The target is a DUF4258 domain-containing protein from Planctomycetota, and the sequence shown may represent a single domain of it. The binder is a nanobody (VHH) of 119 residues.

Target sequence: MNLHDALIDWDEPDDENSNTGHIAEHGLTPDEVESALFDGDTTFDVSDSSGRPIAFGKTVTGRFIAIVFEVLNIADPLIVRPITAYEVSEPRK

Starting nanobody: QVKLEESGGGLVQAGRSLRLSCAASEHLSRFLAMGWFRQAPGKERESVAVIVLNGLETSYADSVKGRFTISRDNAKKTLYLQMNSLKPEDTAVYYCAAARLSSSGRWSWGQGTQVTVSS

Predicted starting complex, target first:
Amino acid sequence: MNLHDALIDWDEPDDENSNTGHIAEHGLTPDEVESALFDGDTTFDVSDSSGRPIAFGKTVTGRFIAIVFEVLNIADPLIVRPITAYEVSEPRK
Amino acid sequence: QVKLEESGGGLVQAGRSLRLSCAASEHLSRFLAMGWFRQAPGKERESVAVIVLNGLETSYADSVKGRFTISRDNAKKTLYLQMNSLKPEDTAVYYCAAARLSSSGRWSWGQGTQVTVSS
């Protein structure tokens, strides 16, 4: 059993209400979202307002984004499904 | 690479309790999930308990539900497994694991701690 595999669950791009469509409304691509999720400095928290998991990370294109997601499977494999993503100010102060 | 160091294992009589600890070298916000896995001789490694974030979601193997409790302490950078009502079939090497999302590898593993439950 390979416990190292990661799965990101993306809807088909042409599906109504697809998560790829939702992130595209904010000018982001699945590749950018994945690069932020996989970045070594990315942190994870729980959104105070929705109670959903949220990640904060930097894309390979240099954008700092928040990613709201759900966990579809929490043990081998770990599967997450992005719900939406949007650019935010990187905290430095 | 994150370092995970388990402690608290040992030899214990059936029906008694142990608490395992796992000290992480990094703040736990770097991990989406942390967990305990175990491997008995001649068996495959199996999931025992997994915790997402500060307990947003937990999962337990059926064989340990109601007896084992996973928890974590962000301030101490430590993951815990409280093991109550231990049985001989709980005998195994217990591994702490932590996951961030990564394209090449998501679980970092500790070296393991032996738990032996005698009748």

The target site is largely hydrophobic, with contributions from helical Leu37 and Phe38, strand residues Phe44, Val46, Pro53 and Phe69, and loop residues Leu3, Ile74 and Leu78. It also includes the acidic Asp5, Asp41 and Asp45. All structures and binding outcomes here are computed predictions, with no experimental measurements behind them.

Each step mutates the template, meaning the best design so far. Residues belong to the nanobody unless assigned to the target, and numbering is sequential along each chain, without an antibody numbering scheme.

Following p.Val52Ala and p.Leu53Met in CDR2, the target is predicted to be bound less well than by the starting design, which remains the template. Ala52 only grazes target Ile74, against which valine sat firmly. Met53 keeps target Pro53 but exchanges target Phe44, Asp45 and Val46 for Phe69 and Val71. Either the smaller side chain or the displaced one could be responsible.

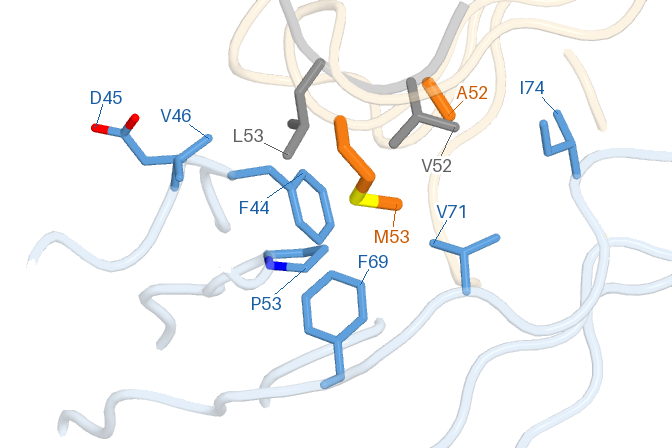
Close-up of p.Leu53Met and p.Val52Ala with target Phe44, Val46, Pro53 and Ile74, showing old side chains in gray, new ones in orange and target residues in blue. Dashes in these pictures mark polar contacts in a single prediction; the description keeps to bonds found in a majority of the models.

Introduced into CDR1 of the template, p.Arg30Tyr and p.Ala33Ile produce a predicted gain in binding, and both are carried forward. Arg30 formed a salt bridge with target Asp41 and a hydrogen bond to the target Gly40 backbone; Tyr30 instead lies against target Asp41 and Thr43. Ile33 reaches target Leu78 where alanine had no steady contact, although Leu32 loses that same partner. Broader packing plausibly outweighs the lost polar interactions, but this step cannot divide the credit.

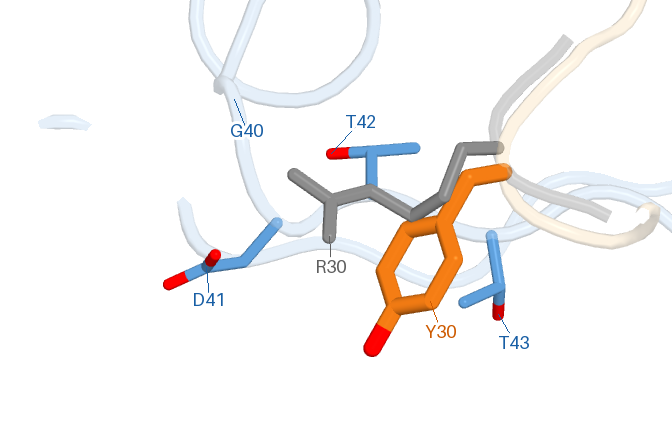
Close-up of p.Arg30Tyr with target Gly40, Asp41, Thr42 and Thr43.

The pair p.Tyr30Ile and p.Trp107Met is predicted to be strongly destabilizing for binding and is discarded. Ile30 merely brushes target Thr42, Thr43 and Phe44. In CDR3, Met107 retains the tryptophan's contact with target Leu3, while Glu57 loses target Ile74. Removing flat aromatic surface at either position may explain the result.

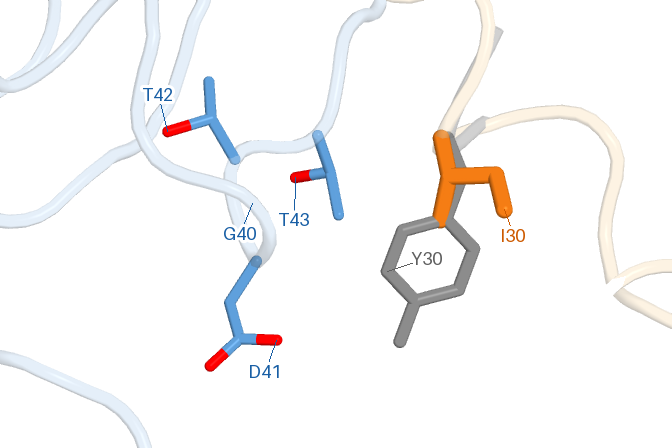
Close-up of p.Tyr30Ile with target Gly40, Asp41, Thr42 and Thr43.

Predicted binding after p.Ile33Ala and p.Leu101Asn is much weaker, and the template stands. The variant cannot be placed reliably on the target, so its contacts are unknown. In the template, Leu101 of CDR3 nestles among target Leu37, Phe38, Phe44, Leu78 and Val80. A polar amide would be poorly accommodated there and is the likelier cause, since the starting design docked with Ala33.

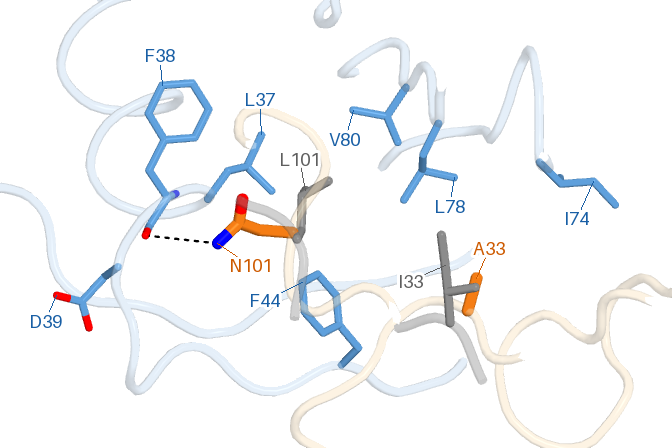
Close-up of p.Leu101Asn and p.Ile33Ala with target Leu37, Phe38, Phe44, Leu78 and Val80.

The mutant carrying p.Phe31Leu and p.Leu53Ser is classed as sharply reducing predicted affinity and is set aside. CDR1 position 31 is marginal to target Phe44 with either residue. Ser53 keeps target Phe44 but gives up target Val46 and Pro53, which Asn54 now contacts; Val-range hydrophobic cover thins further as Leu56 leaves target Pro53, and Glu57 loses target Ile74. Small polar residues probably substitute poorly for leucine on this nonpolar patch.

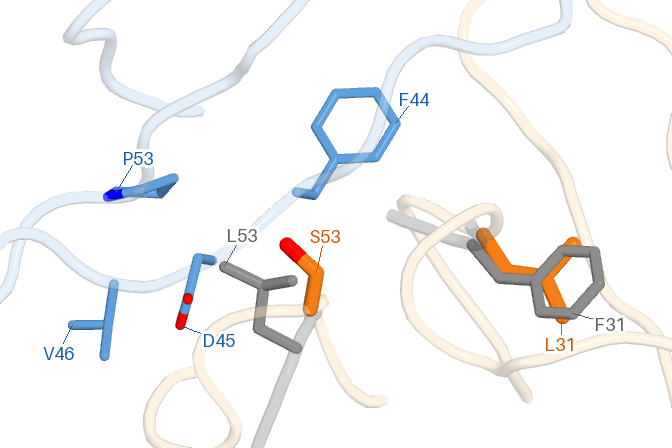
Close-up of p.Leu53Ser and p.Phe31Leu with target Phe44, Asp45, Val46 and Pro53.

With p.Leu56Glu in CDR2 and p.Ser103His in CDR3, the binder is expected to hold the target less tightly, so neither is kept. Glu56 retains target Val46 but loses target Pro53, while His103 makes a firmer contact with target Phe38 than serine did. A carboxylate beside nonpolar target residues may cost more than the histidine adds.

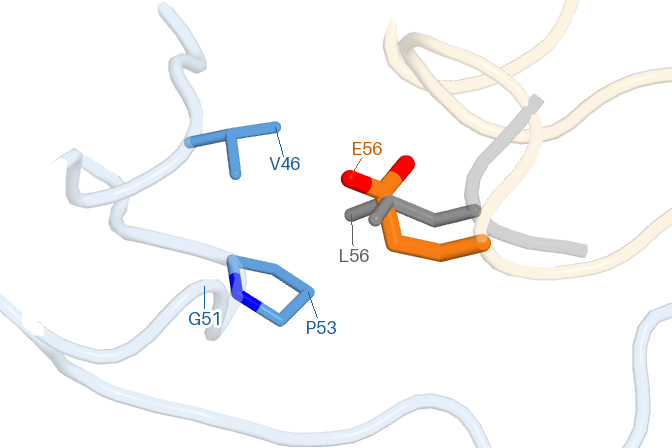
Close-up of p.Leu56Glu with target Val46, Gly51 and Pro53.

Following p.Leu56Val and p.Ser104Arg, the target is predicted to be bound better, and this variant becomes the template. Val56 preserves the contacts with target Val46 and Pro53 using a shorter side chain. In CDR3, Ser104 only skimmed target Leu3 and Asp5, whereas Arg104 rests against target Asp5 and Phe38 and forms a backbone-to-backbone hydrogen bond with that aspartate. A long cationic side chain suits such neighbors, although its contribution is not isolated.

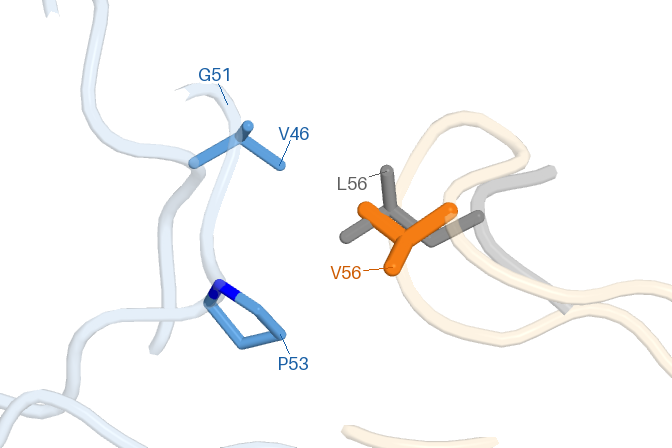
Close-up of p.Leu56Val with target Val46, Gly51 and Pro53.

Introduced together, p.Ile33Val and p.Arg104Ser produce essentially no net change in predicted binding, and the template is retained. Val33 keeps target Leu78 but loses target Ile74, which Ser59 picks up. Ser104 gives up the arginine's hydrogen bond and packing. Either Arg104 matters less than its contacts suggest, or the smaller residue at 33 offsets its removal.

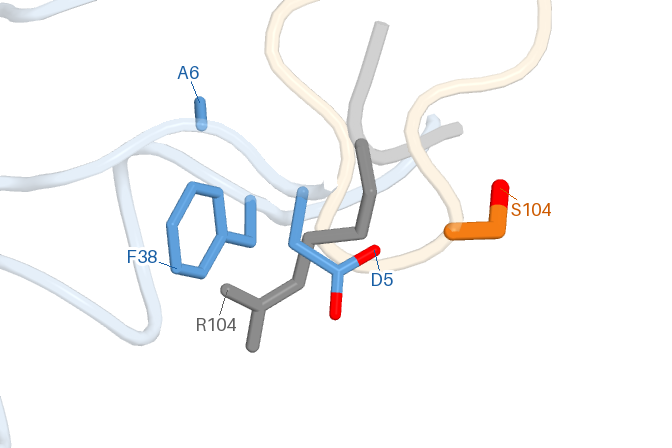
Close-up of p.Arg104Ser with target Asp5, Ala6 and Phe38.

The single mutation p.Tyr30Ala is predicted to destabilize binding and is not adopted. The contacts with target Asp41 and Thr43 give way to faint ones with target Thr42 and Phe44. Ser29 also loses target Thr43, and Ser59 replaces Ile33 against target Ile74. The tyrosine side chain therefore contributes, perhaps partly by seating the surrounding loop.

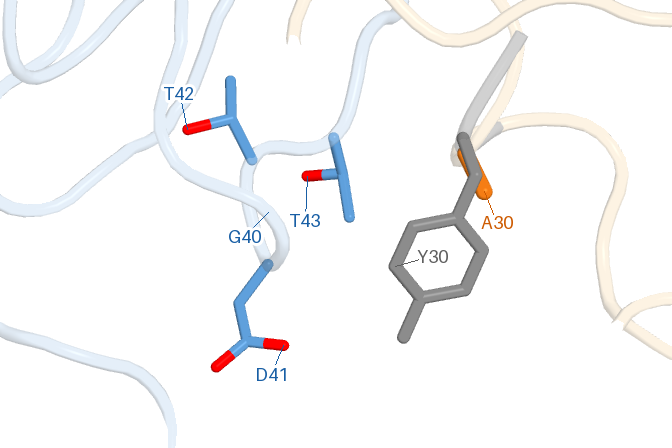
Close-up of p.Tyr30Ala with target Gly40, Asp41, Thr42 and Thr43.

Modelled binding after p.Ser29His in CDR1 and p.Ser102Met in CDR3 is weaker, and both are dropped. His29 keeps the serine's contact with target Thr43 and its backbone hydrogen bond with target Phe44. Position 102 still meets target Phe38, and Ser59 gains target Ile74. These contacts do not explain the decline.

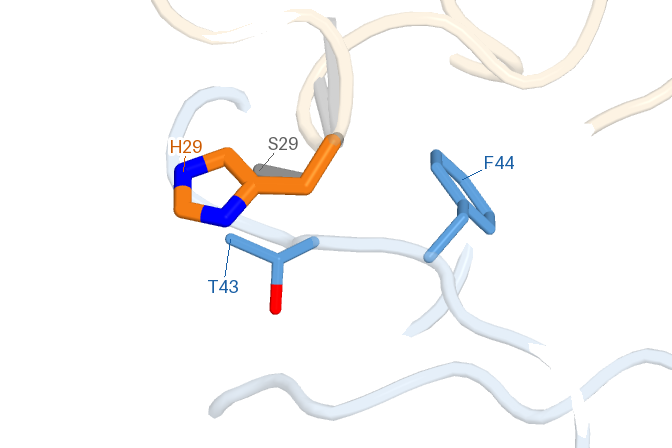
Close-up of p.Ser29His with target Thr43 and Phe44.

The mutant with p.Ser29Thr and p.Gly105Met is classed as roughly neutral for predicted affinity and does not replace the template. Thr29 reproduces the serine's contacts. In CDR3, Met105 spreads across target Leu3, Asp5 and Ala6, where glycine only grazed the leucine. Ser103 takes over target Phe38 from Arg104, and Ile33 loses target Ile74, so gains and losses may cancel.

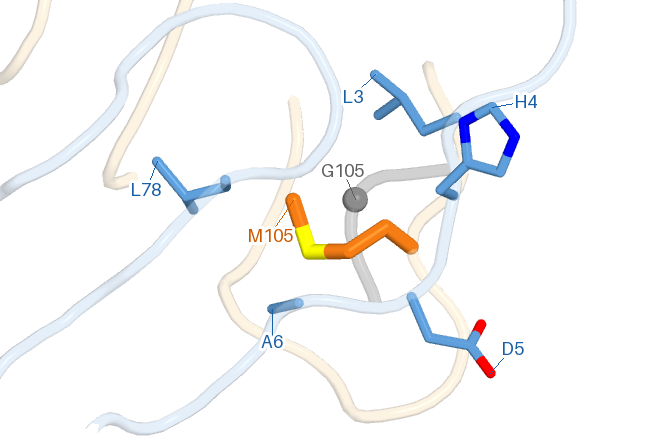
Close-up of p.Gly105Met with target Leu3, His4, Asp5 and Ala6.

With p.Phe31Trp and p.Gly105Arg, the binder is expected to bind less avidly, leaving the template unchanged. Trp31 remains as peripheral to target Phe44 as phenylalanine was. Arg105 reaches target Leu3, but Arg104 loses target Phe38, as it did alongside Met105. A large side chain at 105 may disturb its neighbor, though the tryptophan could also be at fault.

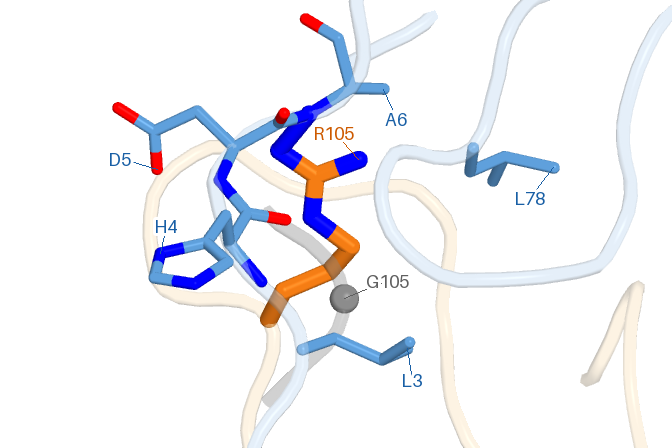
Close-up of p.Gly105Arg with target Leu3, His4, Asp5 and Leu78.

Following p.Ile33Pro alone, the target is predicted to be bound better, and the proline enters the template. Pro33 keeps target Leu78 and leaves target Ile74 to Ser59. Framework Arg45 gains target Met1 and Leu53 regains target Asp45, while Val56 loses target Val46. The compact ring may stiffen the end of CDR1 or allow a better overall fit, since its own contacts do not account for the gain.

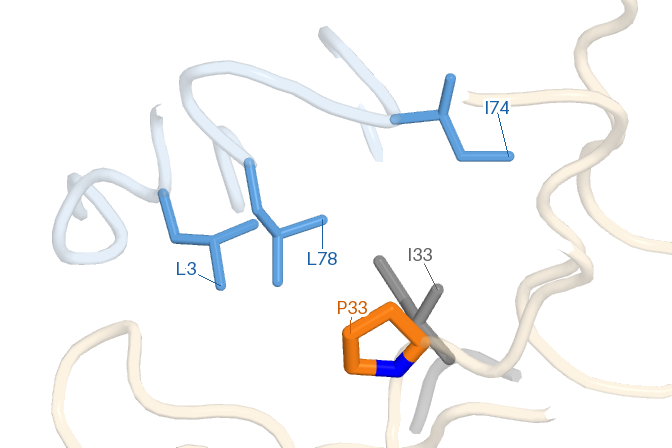
Close-up of p.Ile33Pro with target Leu3, Ile74 and Leu78.

Introduced into this template, p.Val52Ile and p.Leu53Val produce a predicted loss in binding and are discarded. Ile52 adds target Val71 to its contact with target Ile74, but the shorter Val53 no longer reaches target Phe44. Pro33, Arg45 and Glu57 also lose target Leu78, Met1 and Ile74, respectively, suggesting that the effect spreads beyond CDR2.

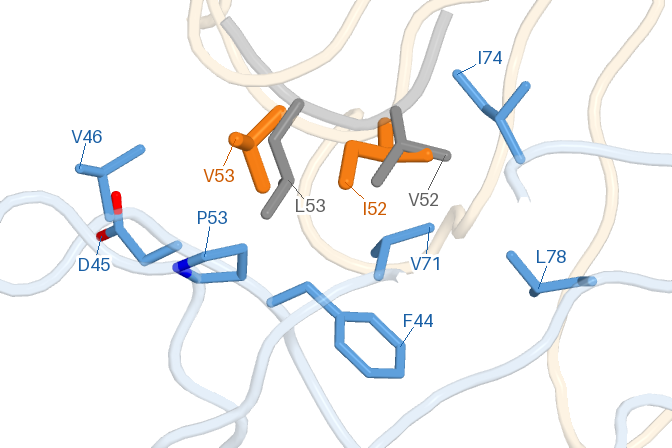
Close-up of p.Leu53Val and p.Val52Ile with target Phe44, Val46, Pro53, Val71 and Ile74.

On its own, p.Leu53Val is predicted to be strongly destabilizing for binding, and leucine stays. Val53 here touches the same target residues as leucine, yet Pro33 loses target Leu78, framework Trp109 loses target Met1, and a salt bridge that Arg104 makes with target Asp5 in the template breaks. The shorter side chain may keep its partners only by shifting the whole binder. The milder loss in the preceding step suggests that Ile52 partly compensates.

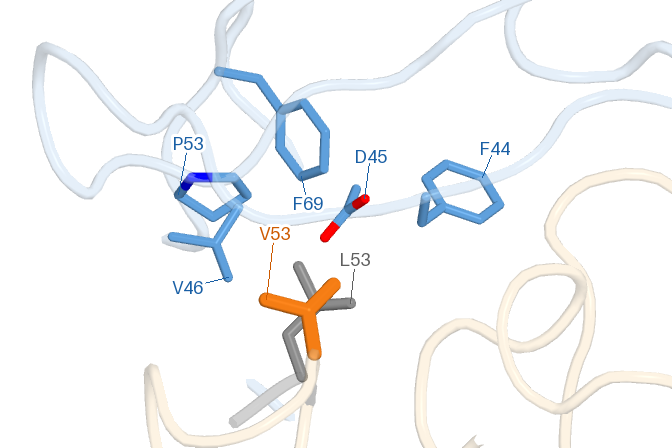
Close-up of p.Leu53Val with target Phe44, Asp45, Val46, Pro53 and Phe69.

Predicted binding after the reversion p.Tyr30Arg is weaker, so tyrosine is retained. Arg30 restores the salt bridge with target Asp41 and hydrogen bonds to the backbone of target Gly40 and Asp41, but lacks the contact with target Thr43. Arg104 trades its salt bridge with target Asp5 for a backbone hydrogen bond with target Ala6. Charge pairing at position 30 appears less useful than ring packing, possibly because solvent competes for polar groups.

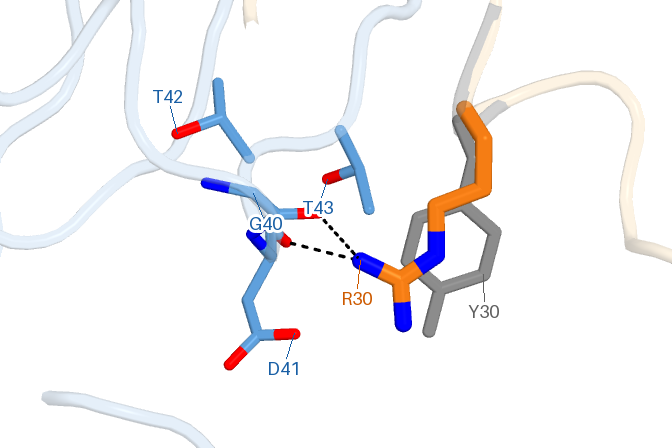
Close-up of p.Tyr30Arg with target Gly40, Asp41, Thr42 and Thr43.

The mutant combining p.Ser29Arg and p.Pro33Ile is classed as reducing predicted affinity and is not kept. Both positions retain their partners. Elsewhere, Leu32, Arg45 and Leu53 lose target Leu78, Met1 and Asp45, respectively, while Ser102 gains target Phe38 and Trp107 hydrogen bonds to the target Met1 backbone. Undoing the proline could explain the loss, leaving the effect of Arg29 unresolved.

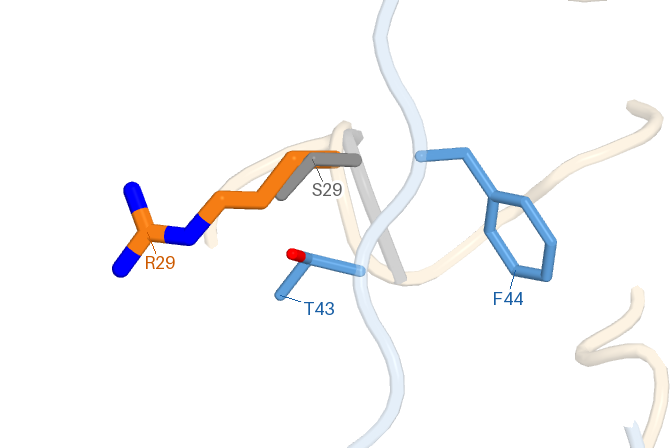
Close-up of p.Ser29Arg with target Thr43 and Phe44.

With p.Leu32Tyr and p.Ser102Tyr, the binder is expected to bind far less avidly, and the template stands. No dependable binding geometry emerges for the variant. In the template, Leu32 of CDR1 fits among target Phe44, Phe69 and Leu78, and Ser102 lies loosely beside target Phe38, Asp39 and Gly40. A bulky, hydroxyl-bearing ring could crowd either location.

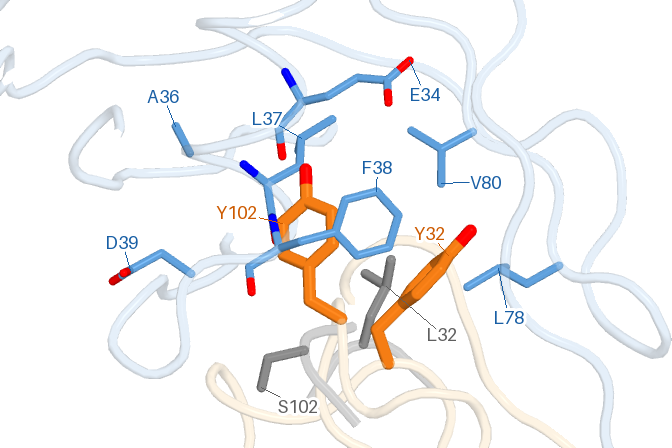
Close-up of p.Ser102Tyr and p.Leu32Tyr, laid onto the template's pose, with target Leu37, Phe38, Asp39, Leu78 and Val80.

Following p.Ser29Thr alone, the target is predicted to be bound less well, and serine is kept. The contact with target Thr43 and the backbone hydrogen bond with target Phe44 persist, and Ser102 gains target Phe38, so the contacts offer no explanation. Met105 may have masked this cost in the earlier pairing, although the template then differed.

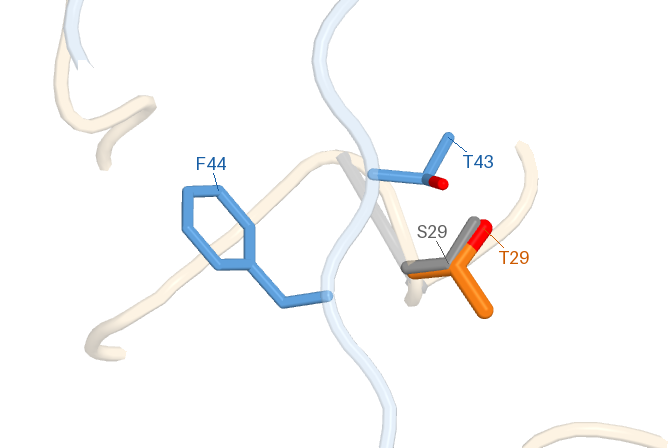
Close-up of p.Ser29Thr with target Thr43 and Phe44.

The best design overall differs from the start by p.Arg30Tyr, p.Ala33Pro, p.Leu56Val and p.Ser104Arg. Its predicted binding is far better than that of the starting nanobody, and its interface is modelled with confidence.

Final nanobody: QVKLEESGGGLVQAGRSLRLSCAASEHLSYFLPMGWFRQAPGKERESVAVIVLNGVETSYADSVKGRFTISRDNAKKTLYLQMNSLKPEDTAVYYCAAARLSSRGRWSWGQGTQVTVSS

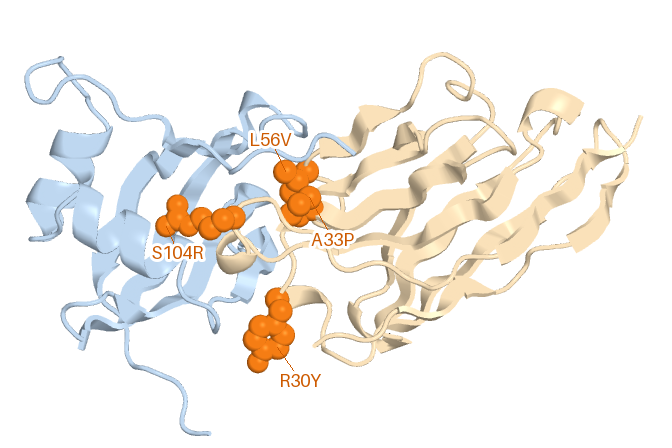
The whole final complex, with the target in pale blue, the binder in pale orange and side chains that differ from the start as orange spheres.

For this target, the predictions favor an aliphatic core of Leu32, Leu53 and Leu101 gathered around target Phe44. The evidence is clearest for Leu53, where even valine alone is costly; the other two were changed only in pairs. In CDR1, they favor a small serine at 29, whose backbone bonds to target Phe44, a tyrosine at 30 across target Asp41 and Thr43, and a compact proline at 33 against target Leu78. Val52 and Val56 supply nonpolar contact with target Ile74 and Pro53, and Trp107 covers target Leu3. Arg104 complements target Asp5, though its individual benefit is unproven.

The predictions weigh against polar or bulkier replacements for the core leucines, arginine or small aliphatic residues at 30, and enlargement of position 29. Acidic residues at 56 and large ones at 102 are also suspect, on the evidence of paired mutations only. Overall, the modelled site favors closely fitting side chains over added bulk or charge.